# Designing a minibinder against a Clostridiaceae GNAT family acetyltransferase

Target sequence: MENIEFKKFSEFQRGIMFELLKDAYSFESRYEKTWITQWKEEDDFFYDNLHIADECGFVTTLNDIPIGFICWDPRSMPEYIEVCHNCIATEYKGNKFGKMQLQEAVKRLVNKNVKKLIVTTDERLVPAQKNYESVGFKFVQKRENGWNEEYAGKLMDYEMYCNKENSNS

Starting binder: MKVIKELRKLVKELRKEGYTIYVSVRMSGYVDLYVKDEDGKWYFYKFPFKEEEIKEVIERLKEDPNAFIK

The two are predicted to dock like this:
Amino acid sequence: MENIEFKKFSEFQRGIMFELLKDAYSFESRYEKTWITQWKEEDDFFYDNLHIADECGFVTTLNDIPIGFICWDPRSMPEYIEVCHNCIATEYKGNKFGKMQLQEAVKRLVNKNVKKLIVTTDERLVPAQKNYESVGFKFVQKRENGWNEEYAGKLMDYEMYCNKENSNS
Amino acid sequence: MKVIKELRKLVKELRKEGYTIYVSVRMSGYVDLYVKDEDGKWYFYKFPFKEEEIKEVIERLKEDPNAFIK
């Protein structure tokens, strides 16, 4: 039986975010070329500040194997929380694990007394677009992608307004 | 853009000197600067990913590593 768990970053070693991102974007090497330094710095930020990491994201495991992670930035509460990274390792794509990961994150975030959730993706990341839509994010706008447009297309902004009646559940 | 590499290098050097300071470039087209003061309070400065904005942040941090603490 497949056992899916959502574990704290503090249960893993430094580098887990970097390696999962590198793998998840390996289908197009120009993502790594553009973002690898930032992926390293985000991993370093979380592992330098594990109390923030454990409050602001989680690692998804399948039978204790890390298969993805999601994280968010709550610093604009109560107006919004921004979903920052949301990825599933290449081997585990296409099995609804990305949707399950996102559903768990949304469940946690709507309980935080926040007006809305926001996220930005790009035109190339169609599976991510579909996953955001499937859990209740609404498309807002496309806009120019100042450094990635040639391989990723325009940026796509999404938002989900939180229902106060549900936030107390 | 070479100026973002300069900012990242500066931030890493400041951390080696004992400052709690980080920079994050977002897919959304913004740069986030996180700084913590001596009392443990975090400050957040968000600015567009543009060369002139990054250069200004670099110059302010070189002049005073605590420039973004309020």

All structures and effects described here are model predictions, and none has been tested by experiment.

## 1. M27E, S28R, F44S

The starting binder serves as the current lead. Its loop residue M27 packs against target W35 and T121, S28 against target T120, and strand residue F44 against target R75. With these mutations, the binder is predicted to grip the target far worse, so they are dropped.

R28 forms a salt bridge with target E82, but E27 loses T121. Placing a carboxylate in a methionine's packing site is probably costly, although three simultaneous changes obscure the cause.

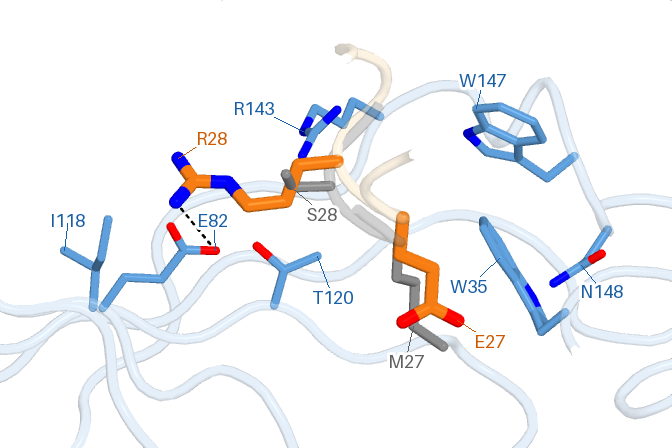
S28R and M27E near target W35, E82, T120 and R143, with old side chains gray, new ones orange and target residues blue. In every panel, a dashed line is a polar contact in that particular model; some don't hold up in repeat predictions, and the text doesn't count them.

## 2. R26V, W42Q

Binder R26, on the first strand, forms a salt bridge with target D73, while W42 lies against target F45, N49 and I52. The mutant looks like a worse binder in the model and is set aside.

V26 only grazes the target, and Q42 trades broad aromatic packing for a hydrogen bond to target H51. Either loss could explain the decline.

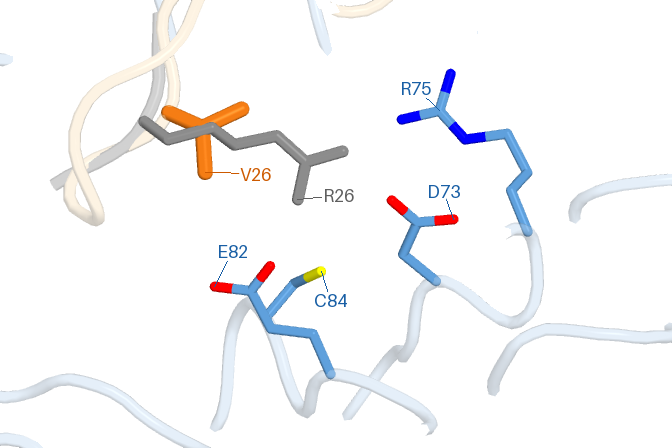
R26V beside target D73, R75, E82 and C84.

## 3. Y22F, F44R, A67S

Binder Y22 packs against target F45 and D48 and hydrogen-bonds to D48. F44 touches target R75, and A67 makes no lasting contact. These mutations may render the binder less potent than the current lead, which stays.

Lacking a hydroxyl, F22 loses D48. R44 turns to target S76 and Y80, perhaps repelled by R75, and S67 remains uninvolved.

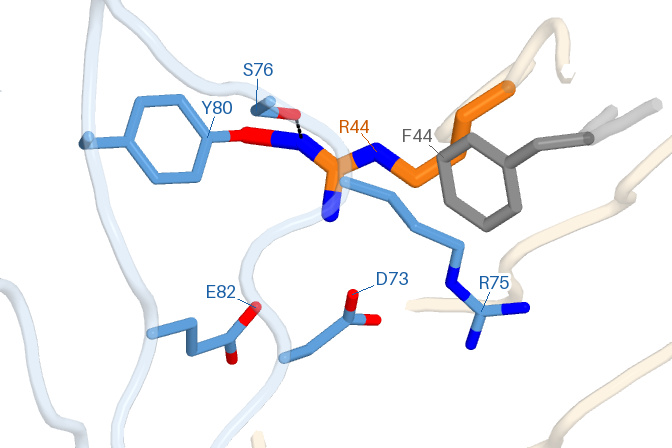
F44R near target R75, S76 and Y80.

## 4. R8L, K12Y, F44D

On the binder's helix, R8 packs against target T37 and E41, with a hydrogen bond to Q38 and a salt bridge to E41. K12 brushes target E41, and F44 rests on target R75. The mutant shows improved predicted binding and becomes the current lead.

L8 packs against T37, Q38 and E41, whose side chains offer carbon surface despite being polar. Binder D44 pairs with R75, while Y12 finds no steady partner. The packing and the charge pair are both plausible contributors.

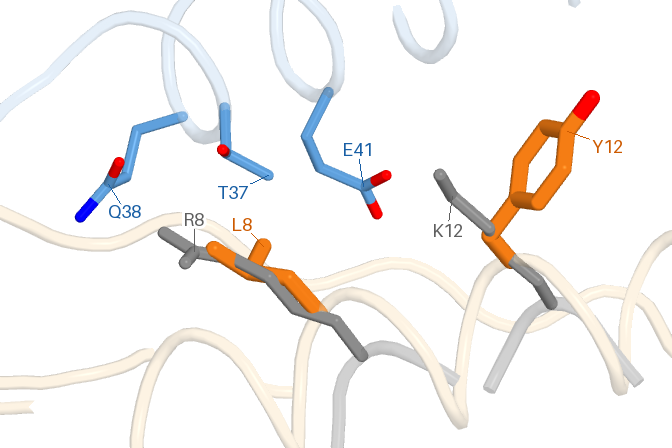
R8L and K12Y beside target T37, Q38 and E41.

## 5. M27F, D32T

Binder M27 contacts target W35 and T121. Strand residue D32 pairs with target R75 but also sits near the like-charged D73. With both replaced, the computed grip is about the same, and the current lead is retained.

F27 keeps its contacts and adds T120, while T32 disengages. The site at position 27 seems to accept a nonpolar ring, and D32's attraction and repulsion may roughly cancel.

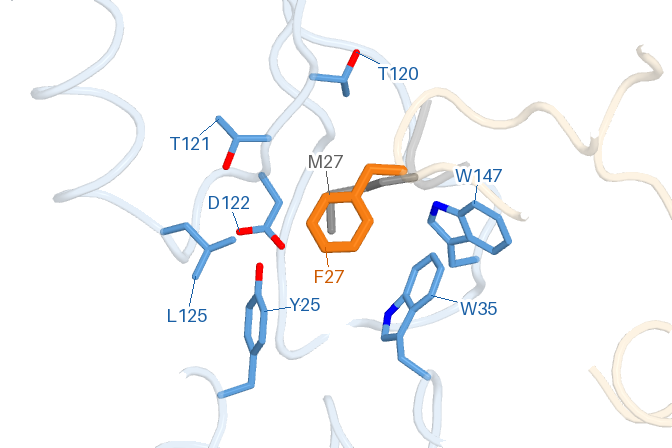
M27F among target W35, T120, T121 and W147.

## 6. S28R, F49T

Binder S28 touches target T120 and hydrogen-bonds to E82 and, through the backbone, R143. Loop residue F49 packs against target G146 and W147. This mutant is predicted to be a better binder and takes over as the current lead.

R28 keeps the backbone bond and extends its packing to I118, while T49 still touches W147. Arginine's long stem may help, though neither mutation is isolated. The result suggests that S28R was not the main problem in mutant 1.

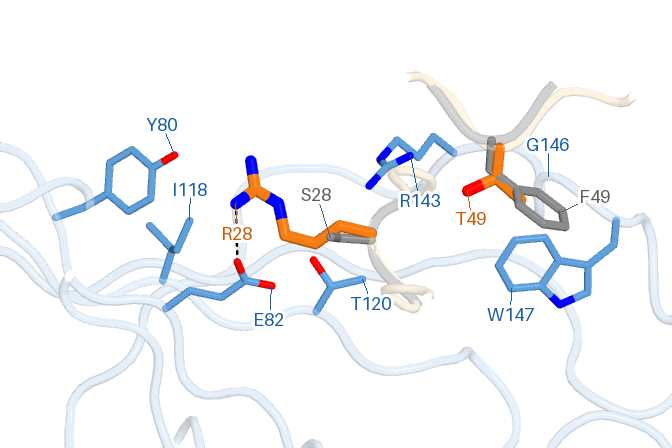
S28R and F49T near target I118, T120, R143 and W147.

## 7. V11R, V25L

Binder V11, on the helix, just reaches target E41, and strand residue V25 nestles against target W35, Q38 and W147. The mutations may make the binder far less potent and are not kept.

R11 gains a salt bridge to E41, but L25 loses both tryptophans. Binder L8 and R15 also lose contacts. Valine's compact, branched shape may fit where leucine's does not, or R11 may disturb its helix neighbors.

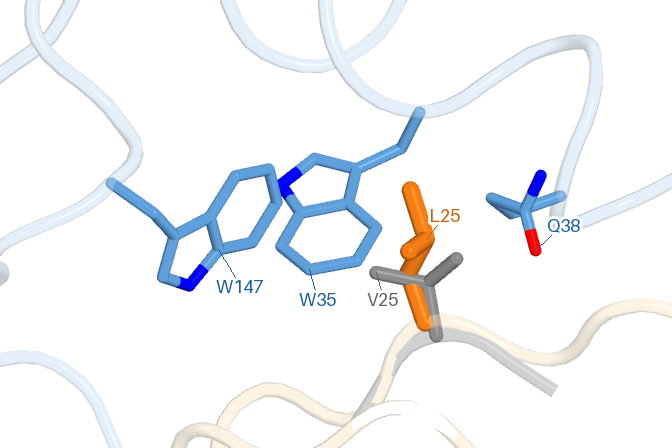
V25L beside target W35, Q38 and W147.

## 8. K5R, V25F, R26Y

Binder K5 skims target K33 and T37, V25 contacts the two target tryptophans, and R26 now pairs with both target D73 and E82. The mutant shows greatly reduced predicted binding and is discarded.

The model cannot place it reliably, so its contacts are unknown. Two adjacent rings may crowd the interface, and tyrosine cannot replace arginine's charge.

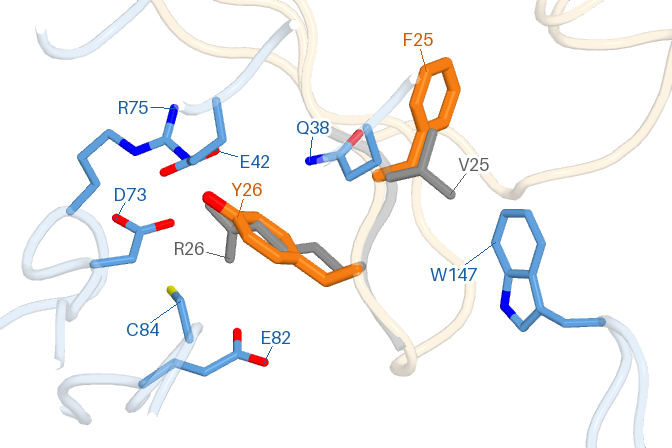
R26Y and V25F near target Q38, D73, E82 and W147.

## 9. K5E, R26L

Binder K5 lies at the edge of the contact, near target T37, while R26 engages the acidic target pair D73 and E82. With these mutations, the modelled grip is far worse, leaving the current lead unchanged.

E5 hydrogen-bonds to T37 and L26 packs against target C84, but both salt bridges disappear. Together with mutants 2 and 8, this suggests that position 26 needs its positive charge.

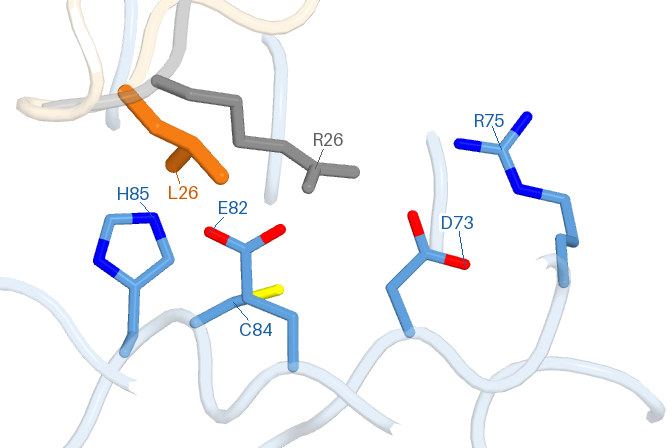
R26L among target D73, R75, E82 and C84.

## 10. L8Y, M27L, W42L

In the current lead, L8 covers target T37, Q38 and E41, M27 touches target T120, T121 and L155, and W42 touches target N49. The mutant looks like a weaker binder in the prediction and is not adopted.

Y8 keeps the same partners, L27 adds W35, and L42 shifts to F45. These contacts do not explain the decline, although lost contacts at binder R15, V25 and R26 hint at a poorer overall fit.

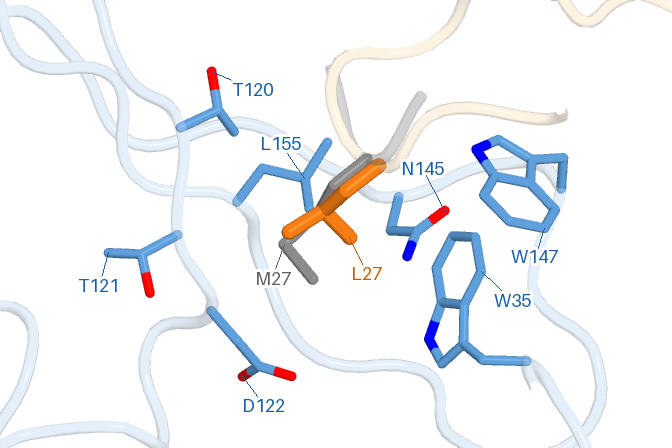
M27L among target W35, T120, T121 and L155.

## 11. M27E, W42L

Binder M27 again starts against target T120, T121 and L155, and W42 against target N49. This pair may leave the binder far less potent than the current lead, so it is dropped.

E27 touches W35 and L155 but loses both threonines, L42 scarcely reaches the target, and binder R26 loses E82. Mutant 10 shares W42L and suffers less, which, alongside mutant 1, points to the charge at position 27.

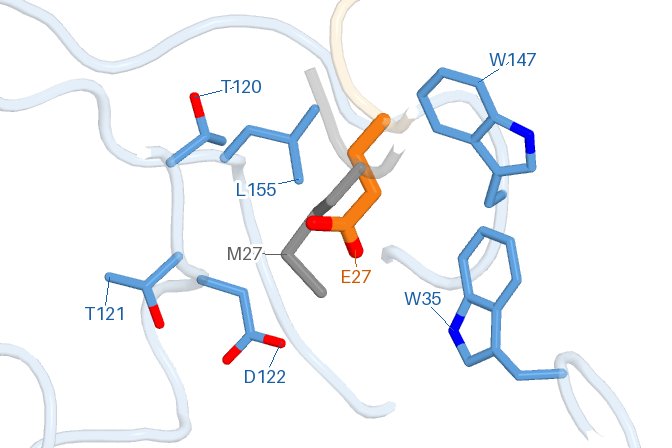
M27E near target W35, T120, T121 and L155.

## 12. M1F, L8N

The binder's terminal M1 rests on target W147, and L8 on target T37, Q38 and E41. Predicted binding falls sharply, and the current lead stands.

F1 keeps W147, whereas N8 hydrogen-bonds to T37 but loses Q38 and E41. A short polar side chain probably covers too little of this target helix.

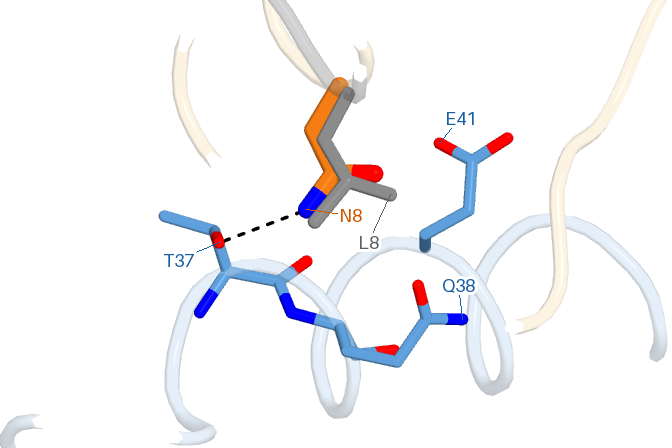
L8N beside target T37, Q38 and E41.

## 13. V25S, M27Y

Binder V25 packs against target W35, Q38 and W147, and M27 against target T120, T121 and L155. With these mutations, the binder is expected to grip far worse, and neither is carried forward.

Y27 makes extensive contacts, including hydrogen bonds to target D122 and N148, but S25 retains only W147, and binder R28 loses packing. Since phenylalanine was tolerated at position 27, losing valine is the likelier cause, though tyrosine's hydroxyl could contribute.

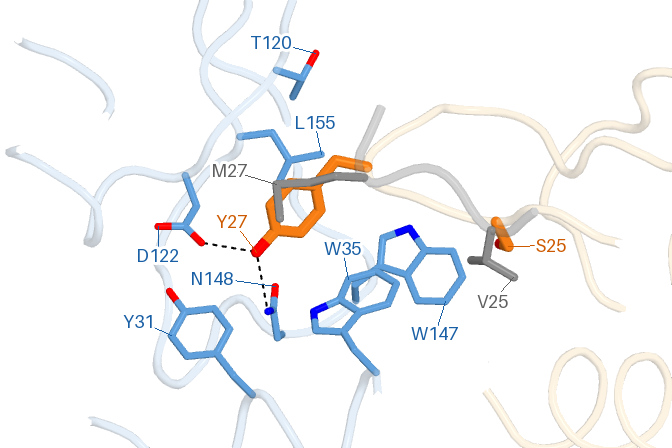
M27Y and V25S near target W35, D122, W147 and N148.

## 14. D32V, K46R

Binder D32 lies near target D73 and pairs with R75, while strand residue K46 only brushes target Y80. The mutant looks like a better binder in the model and becomes the current lead.

R46 forms a salt bridge with D73. V32 makes no steady contact, and binder D44 loses its salt bridge to R75. Removing a negative charge and bringing a positive one to D73 plausibly work together.

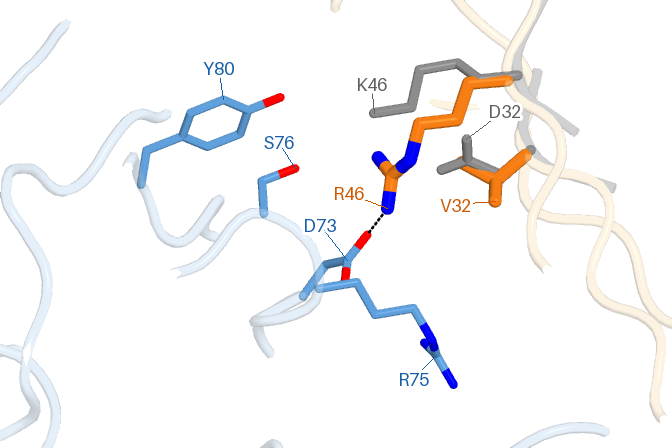
K46R and D32V near target D73, R75 and Y80.

## 15. R15G, R28L, R46S

Binder R15 pairs with target E41 and D44, R28 with target D157, and R46 with target D73. Replacing all three may render the binder far less potent, so the arginines stay.

No reliable bound structure emerges. Losing salt bridges across the interface is a likely cause, and glycine may also destabilize the binder's helix.

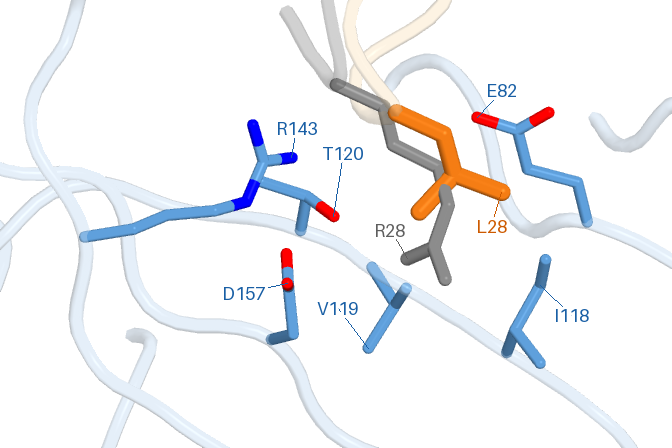
R28L overlaid on the current lead's pose, near target I118, T120, R143 and D157.

## 16. M1E, Y22F

Binder M1 packs against target W147 and makes a backbone hydrogen bond to E149, while Y22 hydrogen-bonds to target D48. The mutant shows reduced binding in the model and is not kept.

E1 lets go of the target, possibly repelled by E149. F22 still packs but loses the hydrogen bond, as in mutant 3. Both changes may contribute.

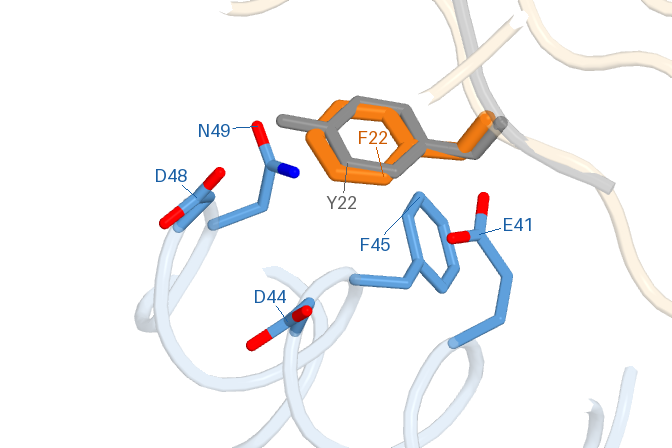
Y22F beside target D44, F45 and D48.

## What the predictions favor

The best design is mutant 14, which carries R8L, K12Y, S28R, D32V, F44D, K46R and F49T. It has a confidently modelled interface and is predicted to bind far better than the starting binder.

Final binder: MKVIKELLKLVYELRKEGYTIYVSVRMRGYVVLYVKDEDGKWYDYRFPTKEEEIKEVIERLKEDPNAFIK

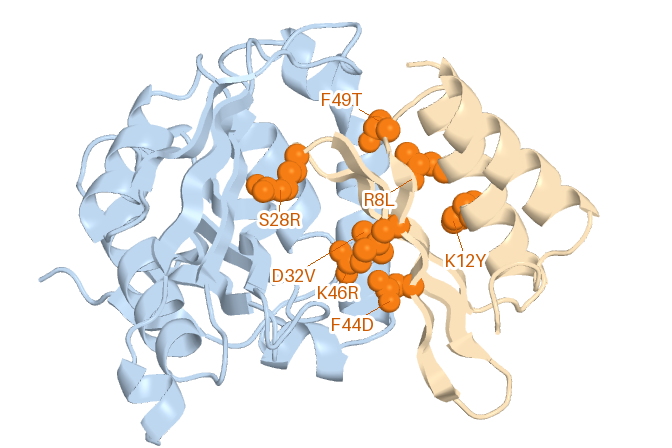
The final complex, with the target pale blue, the binder pale orange and side chains that differ from the start shown as orange spheres.

Because mutations came in groups, preferences at single positions are inferences. The predictions favor positive charge facing the target's acidic residues: binder R26 and R46 at D73, R26 also at E82, R15 at E41 and D44, and R28 at D157.

They also favor well-fitted packing: binder L8 on the target helix, V25 against target W35 and W147, and methionine or phenylalanine at 27 by target W35 and T121. Around target F45, they favor keeping binder W42 and Y22, whose hydroxyl reaches target D48.

The changes to avoid are glutamate at 27, an uncharged residue at 26, a short polar residue at 8, and either a larger or a polar replacement for V25.